Changes to a minibinder against a HEPN domain-containing protein

The target was the pEK499-p136 HEPN domain-containing protein from Bacteroidota, possibly one domain of it. The binder had 63 residues.

Target sequence: MVKEIELKKEYKFMYENFIISSQHELYLLLEESNGIIDALKFNFSIYKYGYPNDEALGAHPLAKFGLKWYSFFEVENSPWIEELKVANRVHHRHEDSLYKDRKHYTVTFKDVTLDVITSSPFEVVELTRNDIIRFVNEQIDYLNVD

Starting binder: MRPLTPLQEELAELAREKAERKGLKIREIPEEDILTVIVYPPGDPPPDKYSAKNMQIQHLPRQ

Folding the sequences together gives this model.
Amino acid sequence: MVKEIELKKEYKFMYENFIISSQHELYLLLEESNGIIDALKFNFSIYKYGYPNDEALGAHPLAKFGLKWYSFFEVENSPWIEELKVANRVHHRHEDSLYKDRKHYTVTFKDVTLDVITSSPFEVVELTRNDIIRFVNEQIDYLNVD
Amino acid sequence: MRPLTPLQEELAELAREKAERKGLKIREIPEEDILTVIVYPPGDPPPDKYSAKNMQIQHLPRQ
């Protein structure tokens, strides 16, 4: 089942948004106004973001649960989280309880979707362009050859 | 492939310049409407596009 998430500001999930990810942090950049960029922040374990999607929005595996265009959803009782949990049982340190607080979010754009599995609730954050440049610099520095 | 926004171009160029300077590998994957830019350490296996281990920049398609 999907539950639409109502944000305090109405965002257009159509064009000119992009994703930056590293170190289990994913920022979906939304709208810039007066030097401030609003973003959704996810503490992710895995995500899928793609075009082309194998399926149009109407053929999305979750479309039967009421997905809408250009919207932000939480997926309750996510089949994907269940698949990940079952697949992880092959590891000797696995406990099903590791997945109890996982959340599945879906953002529907015009021709693509973002699906993300997180360990915590999403956040709405405000970033400057310099914040984003600093994040990229710091994350690349973390990837030292040594 | 769509043109990048000025911010996306700045970030891609930053990634290219810094990767070259630091001896890191960079992979650019142009698709129909998406550019994925991945920076990763040398000697690592080919990057997983959705791995937390890599630094990635992707843009949304533009119609």

The target's site included a helical face from R129 to D141, a strand from I19 to S22 with F18 just before it, and a strand region around Y47 and Y49. The starting binder laid its first helix against the helical face and paired its third strand with target I19 and S21.

Structures and binding changes all came from a model's predictions for each variant, not from measurements. Each mutant was compared with the reference, the best design up to that point.

The K49L mutant ranked level with the starting design. The binder's loop lysine had only grazed target Y49, and leucine found no lasting partner, so there seemed to be little at stake here. The change was not kept.

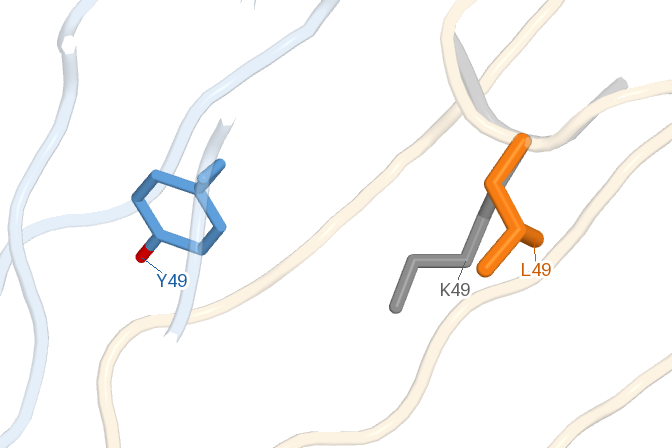
K49L beside target Y49, with the old side chain gray, the new one orange and target residues blue. These views use one predicted model apiece and draw its polar contacts as dashes; the discussion ignores those that don't recur across predictions.

R2A left computed binding essentially unchanged and was set aside. Neither arginine nor alanine, in the loop at the binder's N-terminus, made consistent contact with the target.

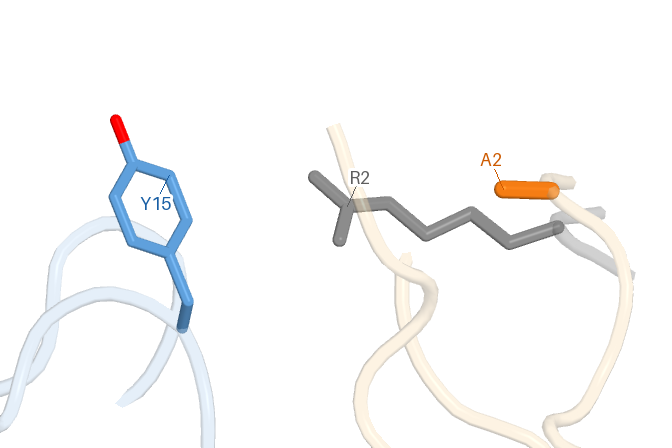
R2A, shown with target Y15.

L7F was predicted to be advantageous. Leucine in the binder's first helix had rested against target F18 and R129; phenylalanine kept both and also reached I132 and I133. The larger ring probably covered this mostly hydrophobic patch more fully, although binder L11 lost touch with target V136. This mutant became the reference.

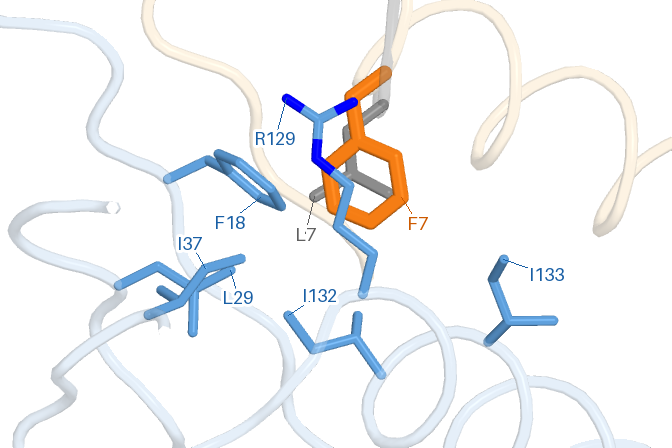
L7F among target F18, R129, I132 and I133.

With Q56L and Q58L together, computed binding went up. These third-strand glutamines had made backbone hydrogen bonds to target S21 and I19, and Q58 had also bonded to Y47 and touched Y49. The binder settled differently, with L56 against target S22, V136, Q139 and I140, and L58 against I20. Binder I57 took over the pairing with S21, and binder Y50 paired with Y47. Burying leucines between the target's strand and helix plausibly helped, though their shares could not be separated. Both were carried forward in the new reference.

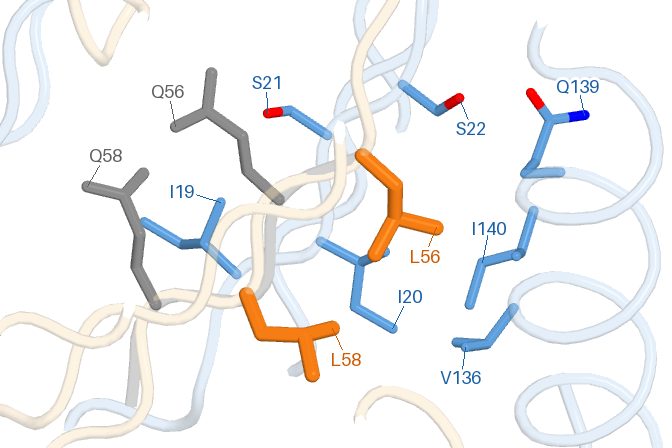
Q56L and Q58L near target I20, S21, S22, V136 and I140.

The A15E and A52E mutant scored far below the reference. Binder A15, in the first helix, had lain at the edge of target I140, and loop residue A52 against F44 and S45. The model could not place the mutant reliably, so its contacts were unknown. Charged side chains may have fitted poorly in these largely nonpolar spots, but neither could be blamed alone.

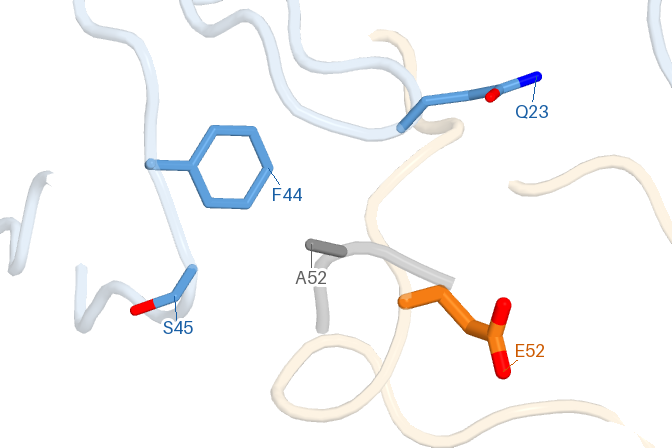
A52E near target Q23, F44 and S45, with the mutant overlaid on the earlier design's pose.

Combining N54P with L56N gave a mutant expected to be a weaker binder. Loop position 54 stayed marginal to the interface, while asparagine at 56 retained only target I140, giving up S22, V136 and Q139. Lost hydrophobic burial was a likely cause, although proline could also have strained the loop.

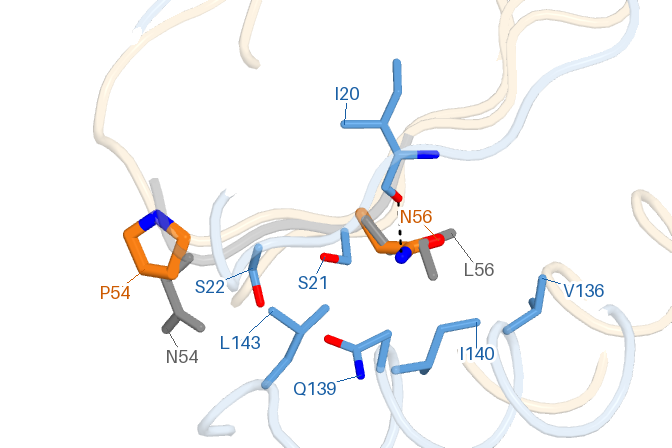
L56N and N54P near target S22, V136, Q139, I140 and L143.

Y50N was predicted to be tolerated. The binder's loop tyrosine had lain against target Y47 and shared a backbone hydrogen bond with it; asparagine bonded to the backbone of Y49 instead. One attachment may have compensated for the other, and the reference stayed as it was.

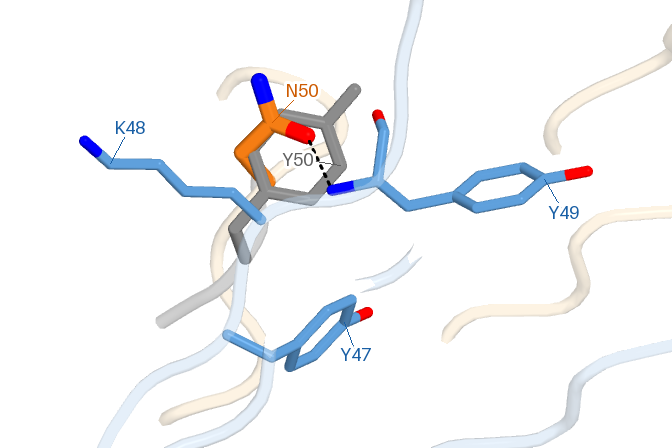
Y50N beside target Y47, K48 and Y49.

The pair L14F and K22Q, both in the first helix, scored about the same as the reference and was not adopted. Phenylalanine extended the contact at position 14 from target V136 to I133 and N137, while glutamine gave up the lysine's salt bridge to D141. A gain and a loss may have cancelled, or neither may have mattered much.

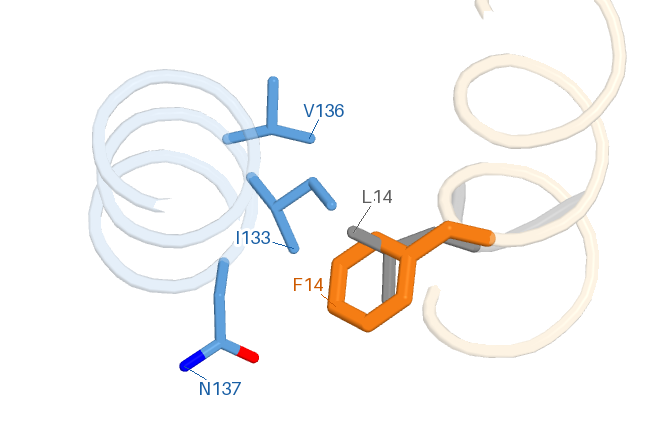
L14F against target I133, V136 and N137.

N54G made no appreciable difference to the ranking and was not kept. The binder's asparagine had merely brushed target Q23, L143 and N144, and glycine remained similarly peripheral, suggesting that the side chain contributed little.

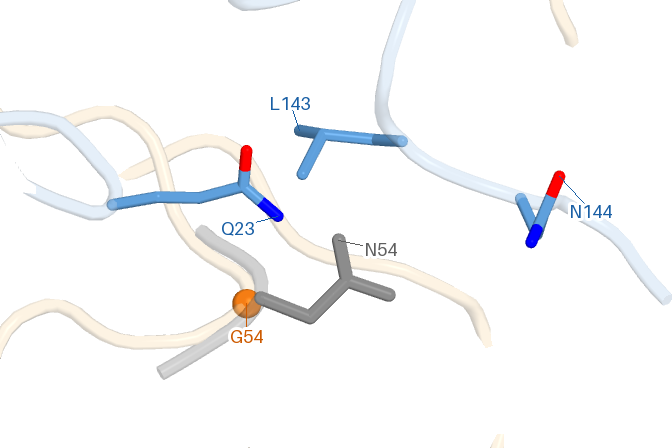
N54G near target Q23, L143 and N144.

Computed binding went down with A52L and L56Q. Leucine at 52 touched target F44 and Y47 instead of F44 and S45, and binder Y50 lost its hold on Y47. Glutamine at 56 bonded to the backbone of target S21 but kept only I140 of the leucine's partners. This again suggested a preference for a nonpolar residue at 56, though crowding at 52 could have contributed.

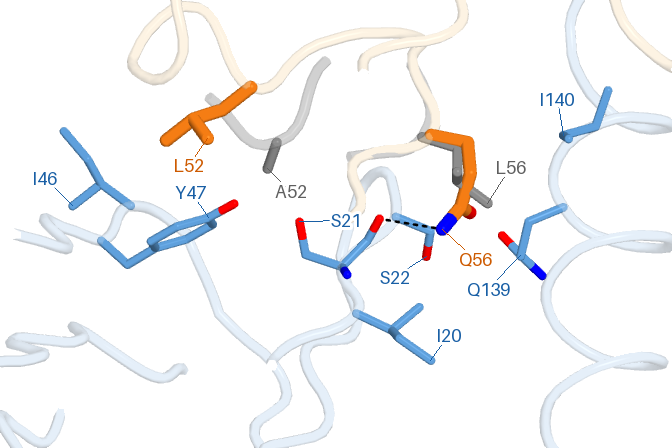
L56Q and A52L near target S21, Y47, Q139 and I140.

K53R ranked alongside the reference, which was retained. Both side chains in this binder loop only skimmed target Q23, so exchanging one positive charge for another altered little.

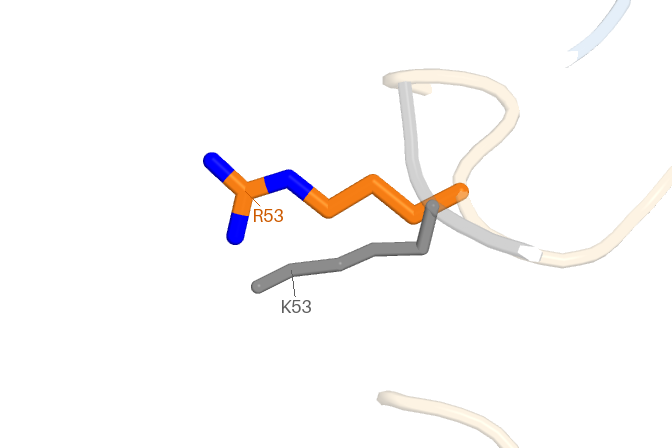
K53R, with no target residue near enough to be drawn.

The L11F and I57F mutant ranked lower. In the binder's helix, F11 kept target F18, I132 and I133 and added V136, but neighbouring binder F7 lost I132 and I133. Strand position 57 kept its backbone pairing with target S21. The rings at 7 and 11 may have competed for one patch, although an effect of F57 could not be excluded.

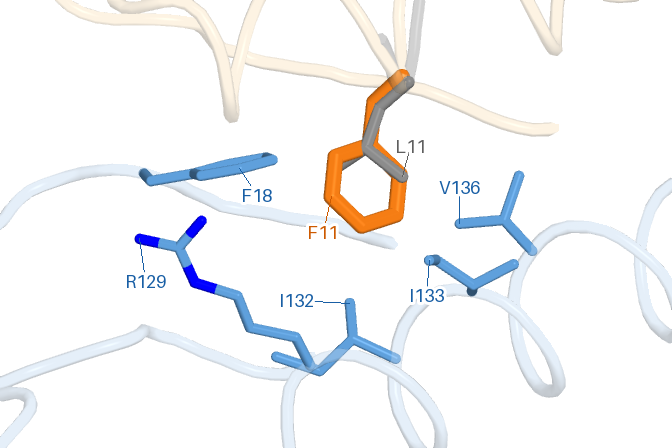
L11F among target F18, I132, I133 and V136.

F7T was predicted to be damaging. Threonine hydrogen-bonded to target R129, and binder E10 gained a salt bridge to the same arginine, but the ring's contacts with F18, I132 and I133 disappeared. As with L7F, the result suggested that this position rewarded nonpolar coverage, which the new polar bonds did not replace.

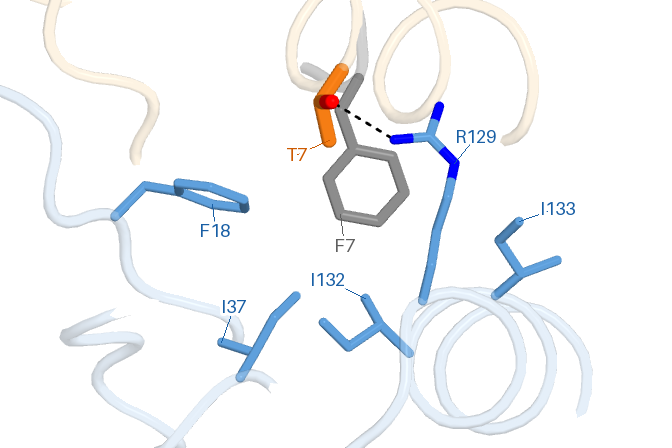
F7T near target F18, R129, I132 and I133.

Computed binding held steady with K18R, which was not taken forward. Arginine in the binder's helix preserved the lysine's hydrogen bond to target N137, its contact with I140 and its salt bridge to D141, as suited a conservative exchange.

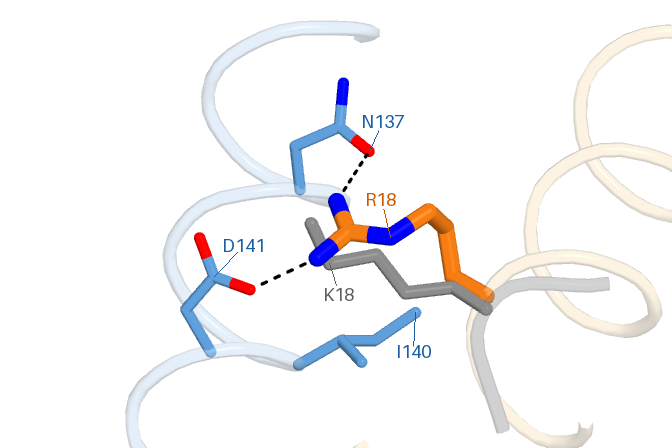
K18R beside target N137, I140 and D141.

P41I scored on a par with the reference and was left out. The binder's loop proline had rested on target N144, whereas isoleucine came only loosely near L143 and N144. That edge contact appeared dispensable.

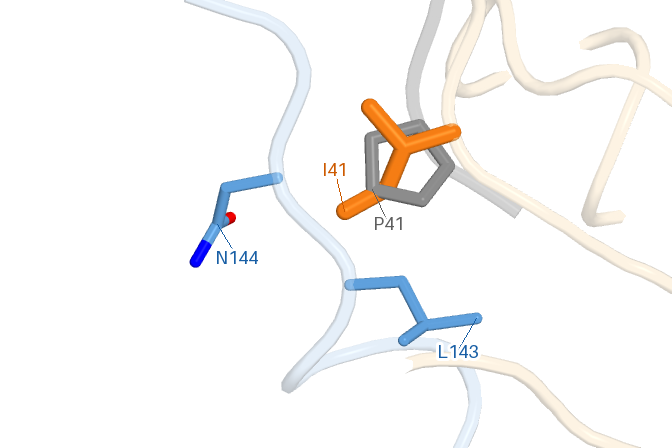
P41I near target L143 and N144.

For K18L, the prediction was neutral, and the lysine stayed. Leucine still lay against target N137 and I140 but could form neither the hydrogen bond nor the salt bridge to D141. Since lysine, arginine and leucine fared alike, their shared aliphatic portion may have mattered more than charge.

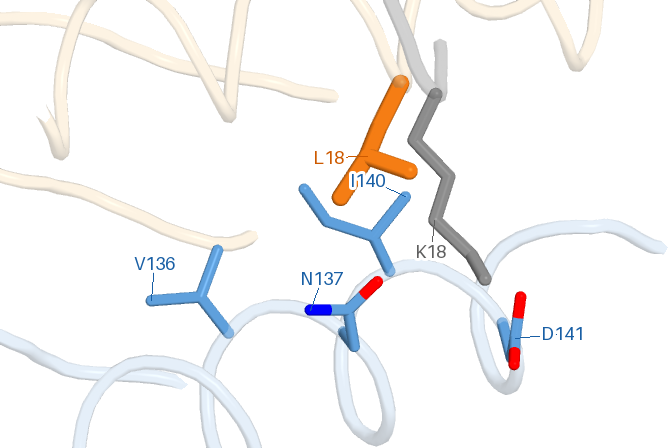
K18L near target V136, N137, I140 and D141.

L60N scored below the reference. Both residues in the binder's third strand touched target F18, so that contact alone did not explain the drop. A polar amide was probably a poorer neighbour for the ring. Elsewhere, binder F7 lost target F18, and binder K22 lost its salt bridge to D141.

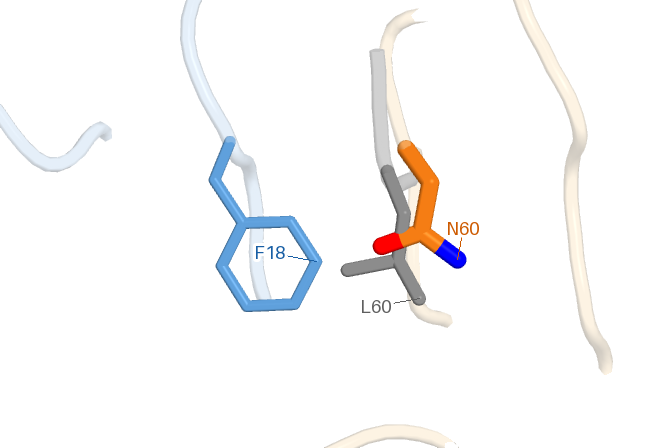
L60N beside target F18.

The L11D mutant was expected to bind more weakly. Leucine had sat among target F18, I132 and I133, while aspartate reached only I133. Nearby helix contacts rearranged, with binder Q8 leaving target F18 and binder L14 leaving V136. A short, charged side chain was presumably costly to bury in this hydrophobic patch.

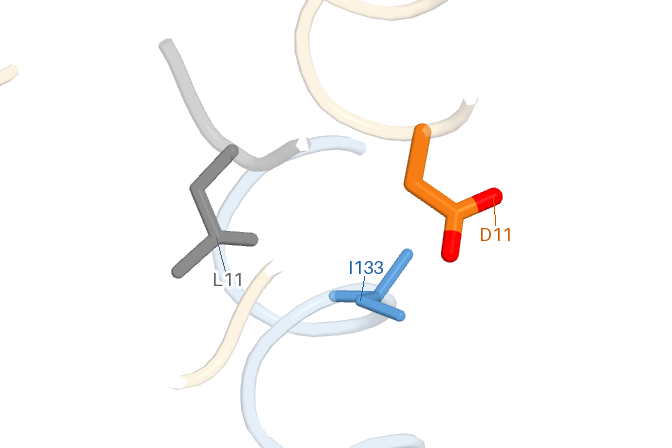
L11D near target I133, with the earlier binder overlaid on the new pose.

L58H ranked lower than the reference. Leucine had lain against target I20; histidine instead paired with the backbone of I19, touched I19, Y47 and Y49, and hydrogen-bonded to Y47. The binder moved, and its L56 lost target S22. The arrangement resembled that of the original Q58, suggesting that leucine helped hold the strand in the more favourable register.

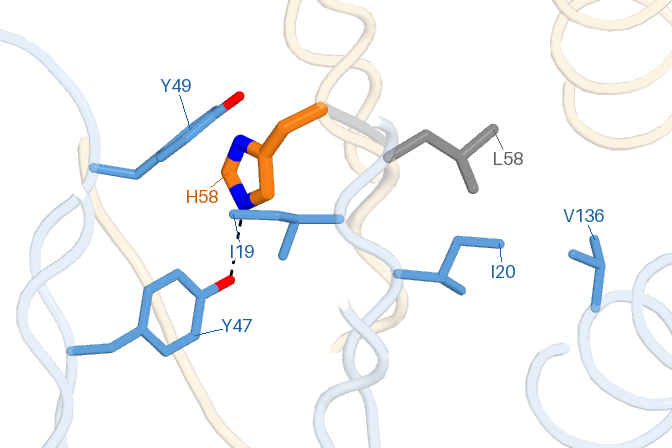
L58H among target I19, I20, Y47 and Y49.

The best design overall carried L7F, Q56L and Q58L. It ranked far above the starting binder, and its interface was predicted with confidence.

Final binder: MRPLTPFQEELAELAREKAERKGLKIREIPEEDILTVIVYPPGDPPPDKYSAKNMLILHLPRQ

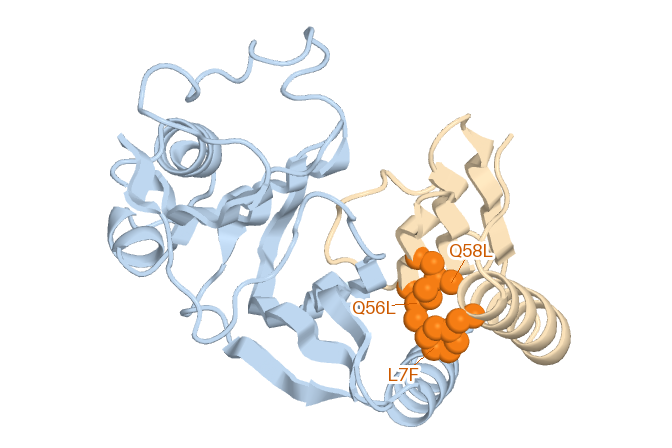
The final complex, with the target pale blue, the binder pale orange and the side chains that differ from the start as orange spheres.

The predictions favored hydrophobic side chains in two areas. On the binder's helix, phenylalanine at 7 and leucine at 11 covered target F18, I132 and I133. On its third strand, leucine at 56 met target V136 and I140, leucine at 58 met I20, and leucine at 60 met F18, while binder I57 and H59 paired with the backbone of target S21 and I19. Evidence at 7, 11, 58 and 60 included single changes; that at 56 came only from pairs.

The predictions argued against polar or charged replacements at those hydrophobic positions, even when they brought new hydrogen bonds. More tentatively, they discouraged a second ring at 11 or 57 and favored keeping alanine at 15 and 52. Binder position 18 accepted charged or aliphatic side chains, and the single changes tried at 2, 41, 49, 50, 53 and 54 left predicted binding about the same.